The target was an acetyltransferase from Bombilactobacillus mellifer.

Target sequence: MFISPQFVSDNLPVQLVLPDLNQAKALFAIIANHRDDLKPWMAWVTTVKSIEDEEAFLLNSQQQMYKQKLFLLTICVEGSPAGVITLYDLDFPNHHGKVSYWLSPQYQGHGIASRCLERVLAYAFNQLHLHKLQVWADAFNYKAQHVAQRMGFEHEATMKEELFFNDRYHDMEVFCYVNLAQNV

Starting minibinder sequence: DDDDETREFIRRAREELDDDDSDSEDTKRLRLAIRFLEALVDGEKSRYSFSDTEDLIDLIEALLAARRQ

Folding the sequences together gives this model.
Amino acid sequence: MFISPQFVSDNLPVQLVLPDLNQAKALFAIIANHRDDLKPWMAWVTTVKSIEDEEAFLLNSQQQMYKQKLFLLTICVEGSPAGVITLYDLDFPNHHGKVSYWLSPQYQGHGIASRCLERVLAYAFNQLHLHKLQVWADAFNYKAQHVAQRMGFEHEATMKEELFFNDRYHDMEVFCYVNLAQNV
Amino acid sequence: DDDDETREFIRRAREELDDDDSDSEDTKRLRLAIRFLEALVDGEKSRYSFSDTEDLIDLIEALLAARRQ
Repeated sequence: MFISPQFVSDNLPVQLVLPDLNQAKALFAIIANHRDDLKPWMAWVTTVKSIEDEEAFLLNSQQQMYKQKLFLLTICVEGSPAGVITLYDLDFPNHHGKVSYWLSPQYQGHGIASRCLERVLAYAFNQLHLHKLQVWADAFNYKAQHVAQRMGFEHEATMKEELFFNDRYHDMEVFCYVNLAQNV
Repeated sequence: DDDDETREFIRRAREELDDDDSDSEDTKRLRLAIRFLEALVDGEKSRYSFSDTEDLIDLIEALLAARRQ
């Protein structure tokens, strides 16, 4: 079972918690108040128009976790939901998956994403027995690319014009982390 | 087609769900699941693009079965 104890990053208390419908109001407020900061990187931001949309996302995440198709944790900072981190696109026969996250712009720049990613990597390798994880980041999302590189991910590929959103095609940079310590 | 079958499932699920003011967790989850299955079938772009319509159908069926008890 994955439960992350509270930790401190740049004097901010942080905890990774299981998704719950009661988180939707706080998460929606962040999305609604920071659309311009979030939307350049994530196609879904414009589709979350109400608390009910965020509740449905959390409900669907719970169902997908029950079926082991994804593992989502809510990033809580100072006791309040502030973002999410997700293991997704899981391929258990080949032992790989992807990880993504978003964090309230209010809490960016404090090492929180890196510390959350570190914990999710450990869970993926030690509990889910995955061998390789990927982070996919927009070619102009330098912050996300920097986090991946700092965590020891290596650039694997550039996927040309892979996603279409915000009326343009987006190149996606792919970073990977291979678990060299894992026994198969 | 498969979309038509799924829309019929949605219609039947809604007929079985009474419209009440209950704050019951299961009733709320059922309304949410039905709404988002419909959004997927209608092709709305959403972060639920990783969702599988079969998974939402399974959830709705489980919630309906629990109500019948």

All structures and outcomes here were computed rather than measured, so any statement about binding is a prediction drawn from a modelled interface.

## Variant 1: L59H

The mutation L59H, in the binder's third helix, ranked about the same as the starting sequence. Binder Leu59 had rested against target Leu59 and Gln63. Histidine kept the contact with Gln63 and added a hydrogen bond to it, but no longer reached the target's leucine.

Elsewhere, binder Phe36 and Tyr48 picked up contacts with target Phe57 and Leu70, respectively, and binder Lys45 hydrogen-bonded to the backbone of target Phe164. In exchange, binder Ser51 and Asp55 lost hydrogen bonds and binder Asp58 lost its salt bridge to target Lys67. These gains and losses may have cancelled out. The starting sequence remained the parent sequence.

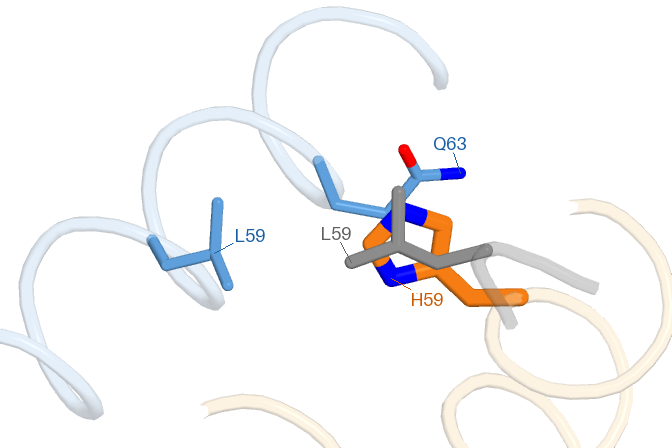
Binder mutation L59H beside target Leu59 and Gln63, with the old side chain in gray, the new one in orange and the target's residues in blue. Only one of the repeated predictions is pictured each time, with dashes for its possible hydrogen bonds; the discussion ignores those that don't recur across predictions.

## Variant 2: D55Y

D55Y, also in the third helix, ranked worse than the parent sequence. Binder Asp55 had formed salt bridges with target Lys67 and Lys69, a hydrogen bond with Gln64 and a backbone hydrogen bond with Gln63. With tyrosine there, the binder could not be placed reliably on the target, so there were no new contacts to compare. A small, negatively charged side chain suits a site flanked by lysines, and a bulky neutral ring probably could not replace it. Asp55 was kept.

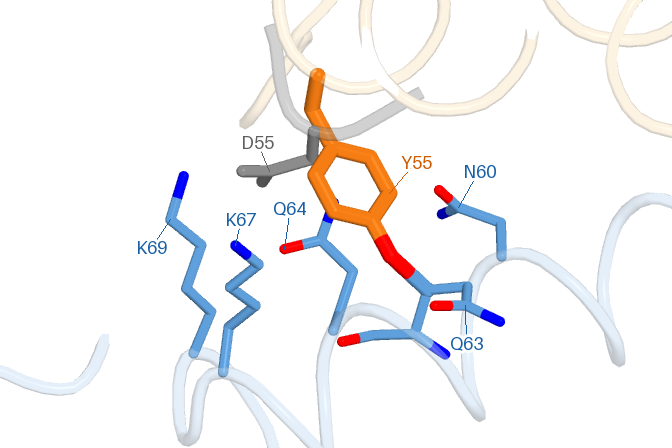
Binder mutation D55Y with target Asn60, Gln63, Gln64, Lys67 and Lys69.

## Variant 3: E25F and D52K

Combining E25F in the second helix with D52K in the loop after it gave a variant that ranked worse, and whose position on the target was uncertain. In the parent sequence, binder Glu25 had only grazed target Leu21, whereas binder Asp52 had formed a salt bridge with target Lys69. Lysine at position 52 would put like charges together, which made it the more obvious suspect, though the effect of Phe25 could not be separated out. Neither mutation was carried forward.

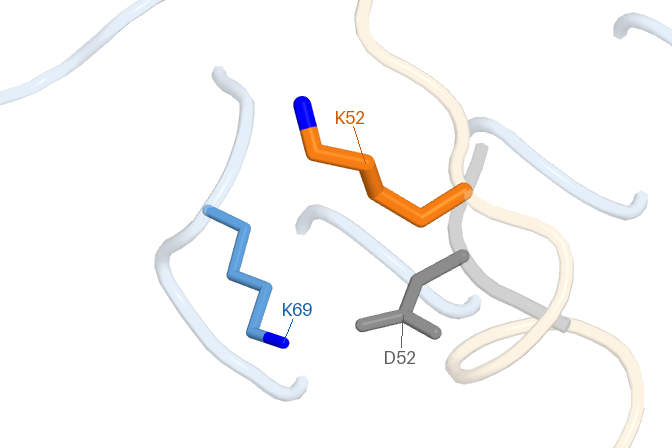
Binder mutation D52K next to target Lys69.

## Variant 4: K45P

With K45P, in the loop between the second and third helices, the design ranked better. Binder Lys45 had made only glancing contact with target Thr47 and Phe164, while proline settled against target Ala43 and Thr47. Binder Phe36 also gained contact with target Phe57, and binder Tyr48 reached target Leu70 and hydrogen-bonded to Thr86. The hydrogen bond from binder Ser51 to target Asn60 was lost.

Proline offers a compact nonpolar surface and restricts the backbone, so it may have both filled a shallow patch and steadied the loop. The new Phe57 and Leu70 contacts were unlikely to be the whole explanation, since they had also appeared in variant 1 without a net gain. This variant became the parent sequence.

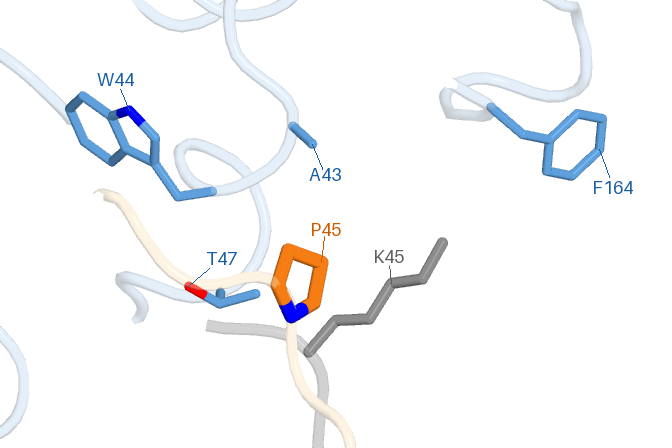
Binder mutation K45P with target Ala43, Trp44, Thr47 and Phe164.

## Variant 5: E44R and Y48S

The loop mutations E44R and Y48S together ranked worse. Binder Glu44 had only brushed target Thr47, and arginine found no lasting partner. The larger change was at binder Tyr48, whose ring had lain against target Phe57, Leu70, Thr86 and Tyr88, with a hydrogen bond to Thr86. Serine made only faint contact with target Phe57, Asn60 and Leu70. Binder Phe36 also lost Phe57, although binder Asp55 gained a backbone hydrogen bond with target Gln63.

Removing the ring from this largely hydrophobic pocket was the likeliest cause, though Arg44 may have contributed. Both mutations were dropped.

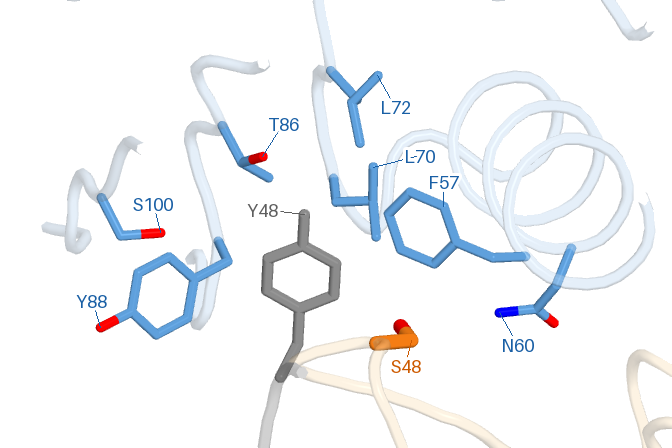
Binder mutation Y48S among target residues including Phe57, Leu70, Thr86 and Tyr88.

## Variant 6: R29L and D52L

R29L in the second helix, paired with D52L in the loop, ranked far worse and yielded no dependable model of the complex. Binder Arg29 had leaned on target Leu59, a contact that leucine might in principle have preserved. Leucine at binder position 52, however, could not replace the aspartate's salt bridge to target Lys69. That loss fitted variant 3, but in both cases a second mutation obscured the cause. The parent sequence was unchanged.

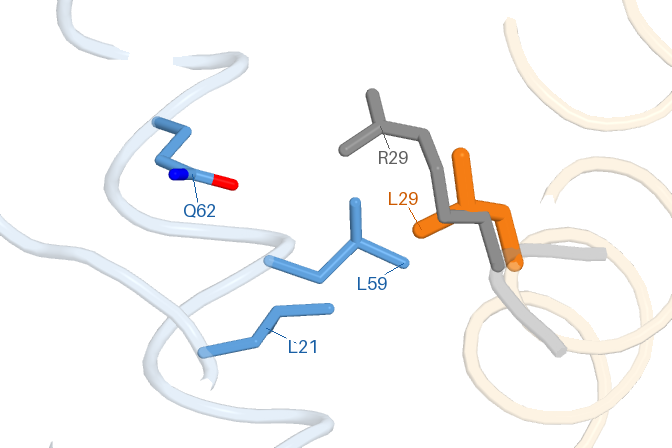
Binder mutation R29L with target Leu21, Leu59 and Gln62.

## Variant 7: L32Q and P45A

The variant carrying L32Q and P45A ranked far worse than the parent sequence. Binder Leu32, in the second helix, had sat against target Glu55 and Ala56, and binder Pro45 against target Ala43 and Thr47. No trustworthy arrangement emerged after the change. Glutamine would bring a polar amide into a nonpolar contact, and alanine would give up proline's ring and rigidity. Either could have been responsible, and neither was retained.

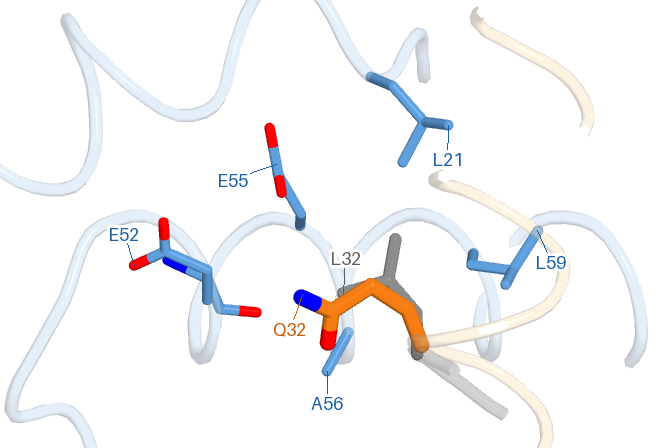
Binder mutation L32Q with target Leu21, Glu52, Glu55, Ala56 and Leu59.

## Variant 8: F50N and D58E

F50N in the loop and D58E in the third helix together ranked better. Binder Phe50 had rested against target Gln64, whereas asparagine hydrogen-bonded to the backbone of target Lys69. At binder position 58, glutamate preserved the salt bridge that aspartate had made with target Lys67.

A small amide may have suited this polar edge of the site more than a phenyl ring, and the longer acid may have reached the lysine more comfortably. The improvement could not be assigned to either alone, and both entered the parent sequence.

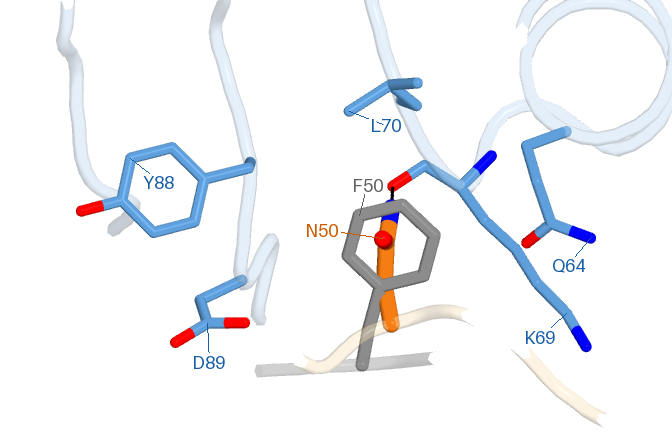
Binder mutation F50N with target Gln64, Lys69, Leu70, Tyr88 and Asp89.

## Variant 9: Y48F

The loop mutation Y48F ranked level with the parent sequence. Phenylalanine kept the tyrosine's contacts with target Phe57, Leu70, Thr86 and Tyr88 and added Leu72, while giving up the hydrogen bond to Thr86. Taken with variant 5, this suggested that the pocket mainly needed the aromatic ring, and that the hydroxyl was dispensable or offset by the extra nonpolar contact. Tyr48 stayed in place.

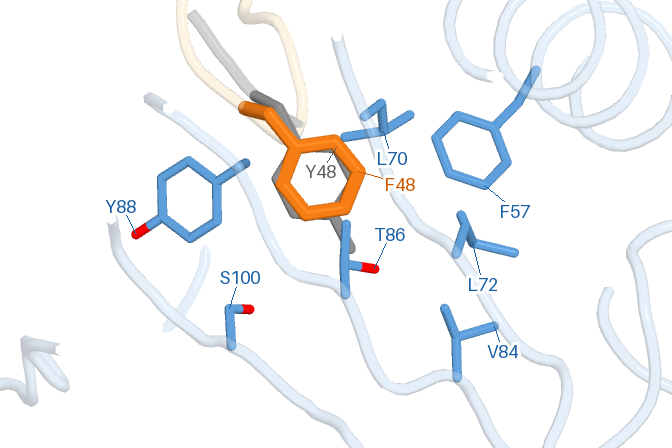
Binder mutation Y48F among target residues including Phe57, Leu70, Leu72, Thr86 and Tyr88.

## Variant 10: D52T

On its own, D52T ranked worse. The salt bridge from binder Asp52 to target Lys69 gave way to a marginal contact from threonine, and binder Phe36 lost its contact with target Phe57. This variant isolated the loop position that variants 3 and 6 had changed alongside others. Positive, nonpolar and neutral polar replacements had now all appeared in lower-ranked designs, consistent with a need for negative charge opposite Lys69. Asp52 was retained.

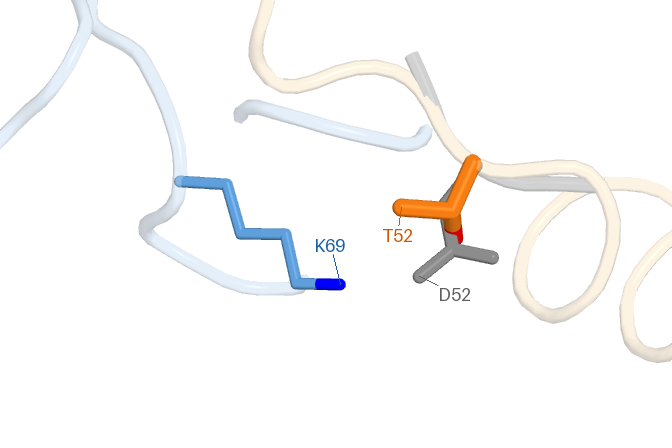
Binder mutation D52T next to target Lys69.

## Variant 11: L32K and S51T

Introducing L32K in the second helix and S51T in the loop made the design rank far worse, with no reliable placement on the target. In the model of the parent sequence, binder Leu32 had nestled against target Leu21, Glu55 and Ala56, and binder Ser51 had regained its hydrogen bond to target Asn60.

Although acidic target residues lay nearby, lysine may have been a poor substitute for leucine's nonpolar bulk, as glutamine may have been in variant 7. Threonine's branched side chain could also have disturbed the loop. Both mutations were discarded.

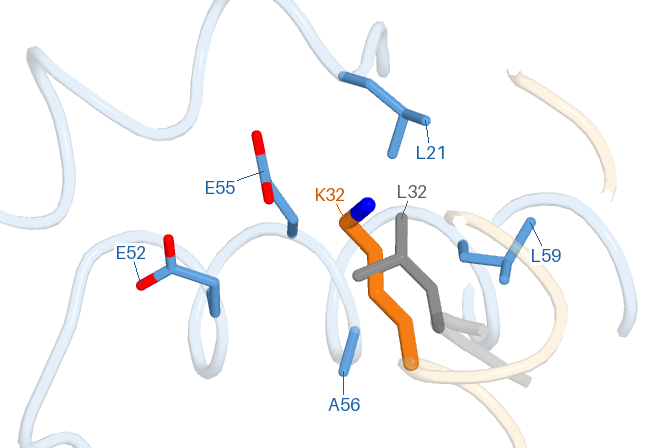
Binder mutation L32K with target Leu21, Glu52, Glu55, Ala56 and Leu59.

## Variant 12: R47G and L59K

R47G in the loop and L59K in the third helix ranked far worse as a pair, and the binding mode became uncertain. Binder Arg47 had played a double role, lying against target Trp44 and Phe57 while forming a salt bridge with Glu54. Glycine could do neither and would also loosen the loop.

Binder Leu59 had contacted target Gln63. Its tolerance of histidine in variant 1 pointed toward R47G as the larger problem, although lysine might have been unwelcome near target Lys67. The parent sequence stood.

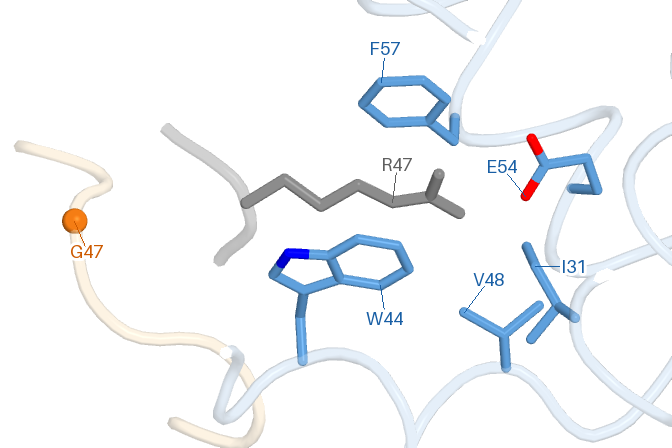
Binder mutation R47G, with the variant laid onto the earlier design's pose, beside target Ile31, Trp44, Val48, Glu54 and Phe57.

## Variant 13: R35F and D55N

The combination of R35F in the second helix and D55N in the third ranked far worse and produced no credible complex. Binder Arg35 had formed a salt bridge with target Asp53, hydrogen-bonded to Ser50 and lain along Glu52. Binder Asp55 had paired with target Lys67 and Lys69 and hydrogen-bonded to Gln64.

Each mutation removed a charge that complemented the target. Asparagine is close to aspartate in size, so the result fitted a need for charge at position 55, but the simultaneous loss of Arg35 prevented a firm conclusion. Neither mutation was kept.

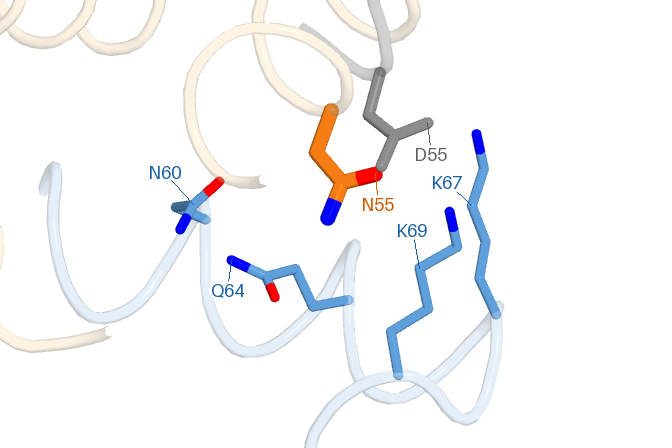
Binder mutation D55N with target Asn60, Gln64, Lys67 and Lys69.

## Variant 14: A33L

A33L, in the second helix, ranked worse. Binder Ala33 had scarcely reached target Leu59; the new leucine made full contact with it, as did the neighboring binder Leu32. However, binder Asp52 lost its salt bridge to target Lys69, and binder Asp55 lost its hydrogen bond to target Gln64 and its close fit against Lys67. The added bulk may have shifted the binder, trading useful polar interactions for less valuable hydrophobic ones. Ala33 remained.

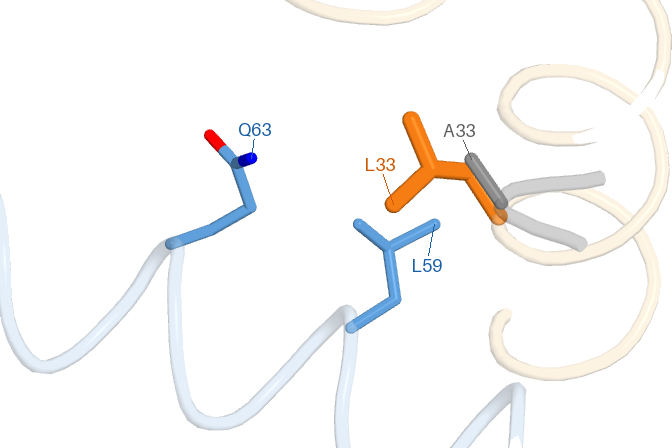
Binder mutation A33L with target Leu59 and Gln63.

## Variant 15: F36Y

The second-helix mutation F36Y ranked better than the parent sequence. Tyrosine lay against target Ala56, Phe57 and Asn60, just as phenylalanine had, and no new hydrogen bond appeared, so the contacts did not explain the gain. The hydroxyl may simply have suited a partly exposed position near polar Asn60. The mutation was carried forward.

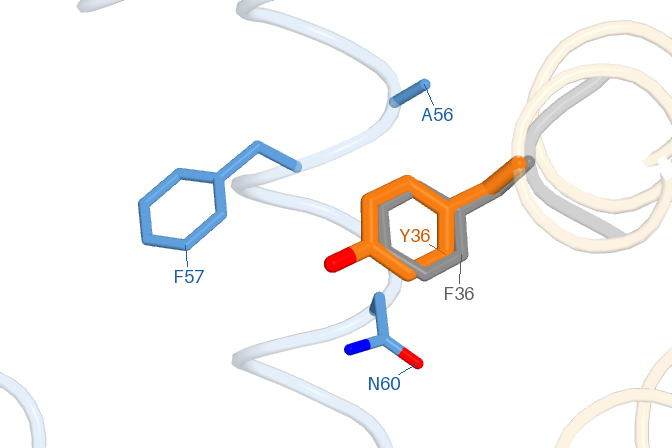
Binder mutation F36Y with target Ala56, Phe57 and Asn60.

## The resulting design

Variant 15 was the best design overall, carrying F36Y, K45P, F50N and D58E. It ranked far better than the starting sequence, and its interface was predicted with confidence, although the Asn50 hydrogen bond seen in variant 8 was not among its contacts.

Final minibinder sequence: DDDDETREFIRRAREELDDDDSDSEDTKRLRLAIRYLEALVDGEPSRYSNSDTEDLIELIEALLAARRQ

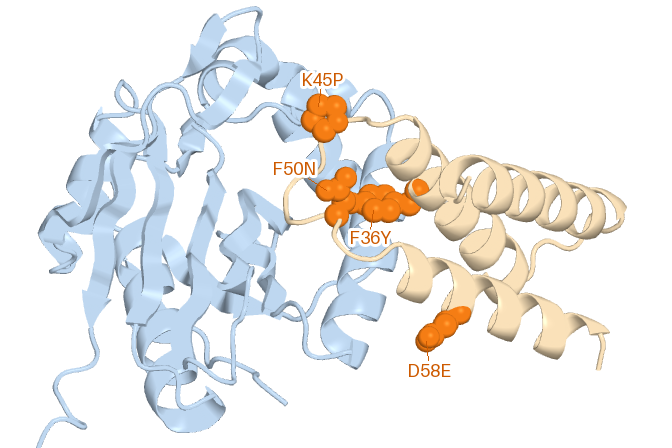
The whole final complex, with the target in pale blue, the binder in pale orange and the side chains that differ from the start as orange spheres.

## What the predictions favored

The predictions favored an aromatic core around target Phe57. Binder position 48 accepted tyrosine or phenylalanine in the pocket formed by target Phe57, Leu70, Thr86 and Tyr88, and tyrosine was preferred to phenylalanine at binder position 36. Beside this core, the models favored binder Pro45 against target Ala43 and Thr47, and a small residue at binder position 33. Binder Leu32 against target Glu55 and Ala56 also appeared worth keeping, though it was only ever changed in paired mutations.

Around the core, the predictions favored complementary charge. Binder Asp52, Asp55 and Glu58 faced target Lys67 and Lys69, with single mutations supporting the two aspartates; Glu58 and the polar Asn50 were supported only as a pair. On the acidic side of the site, binder Lys28, Arg35 and Arg47 paired with target Glu55, Asp53 and Glu54, respectively, although none was tested alone.

The changes to avoid, by these predictions, were removing the acids opposite the target's lysines and adding bulk at binder position 33. Less certainly, they included replacing the ring at position 48 with a small side chain, making position 32 polar or charged, and giving up the arginines at positions 35 and 47.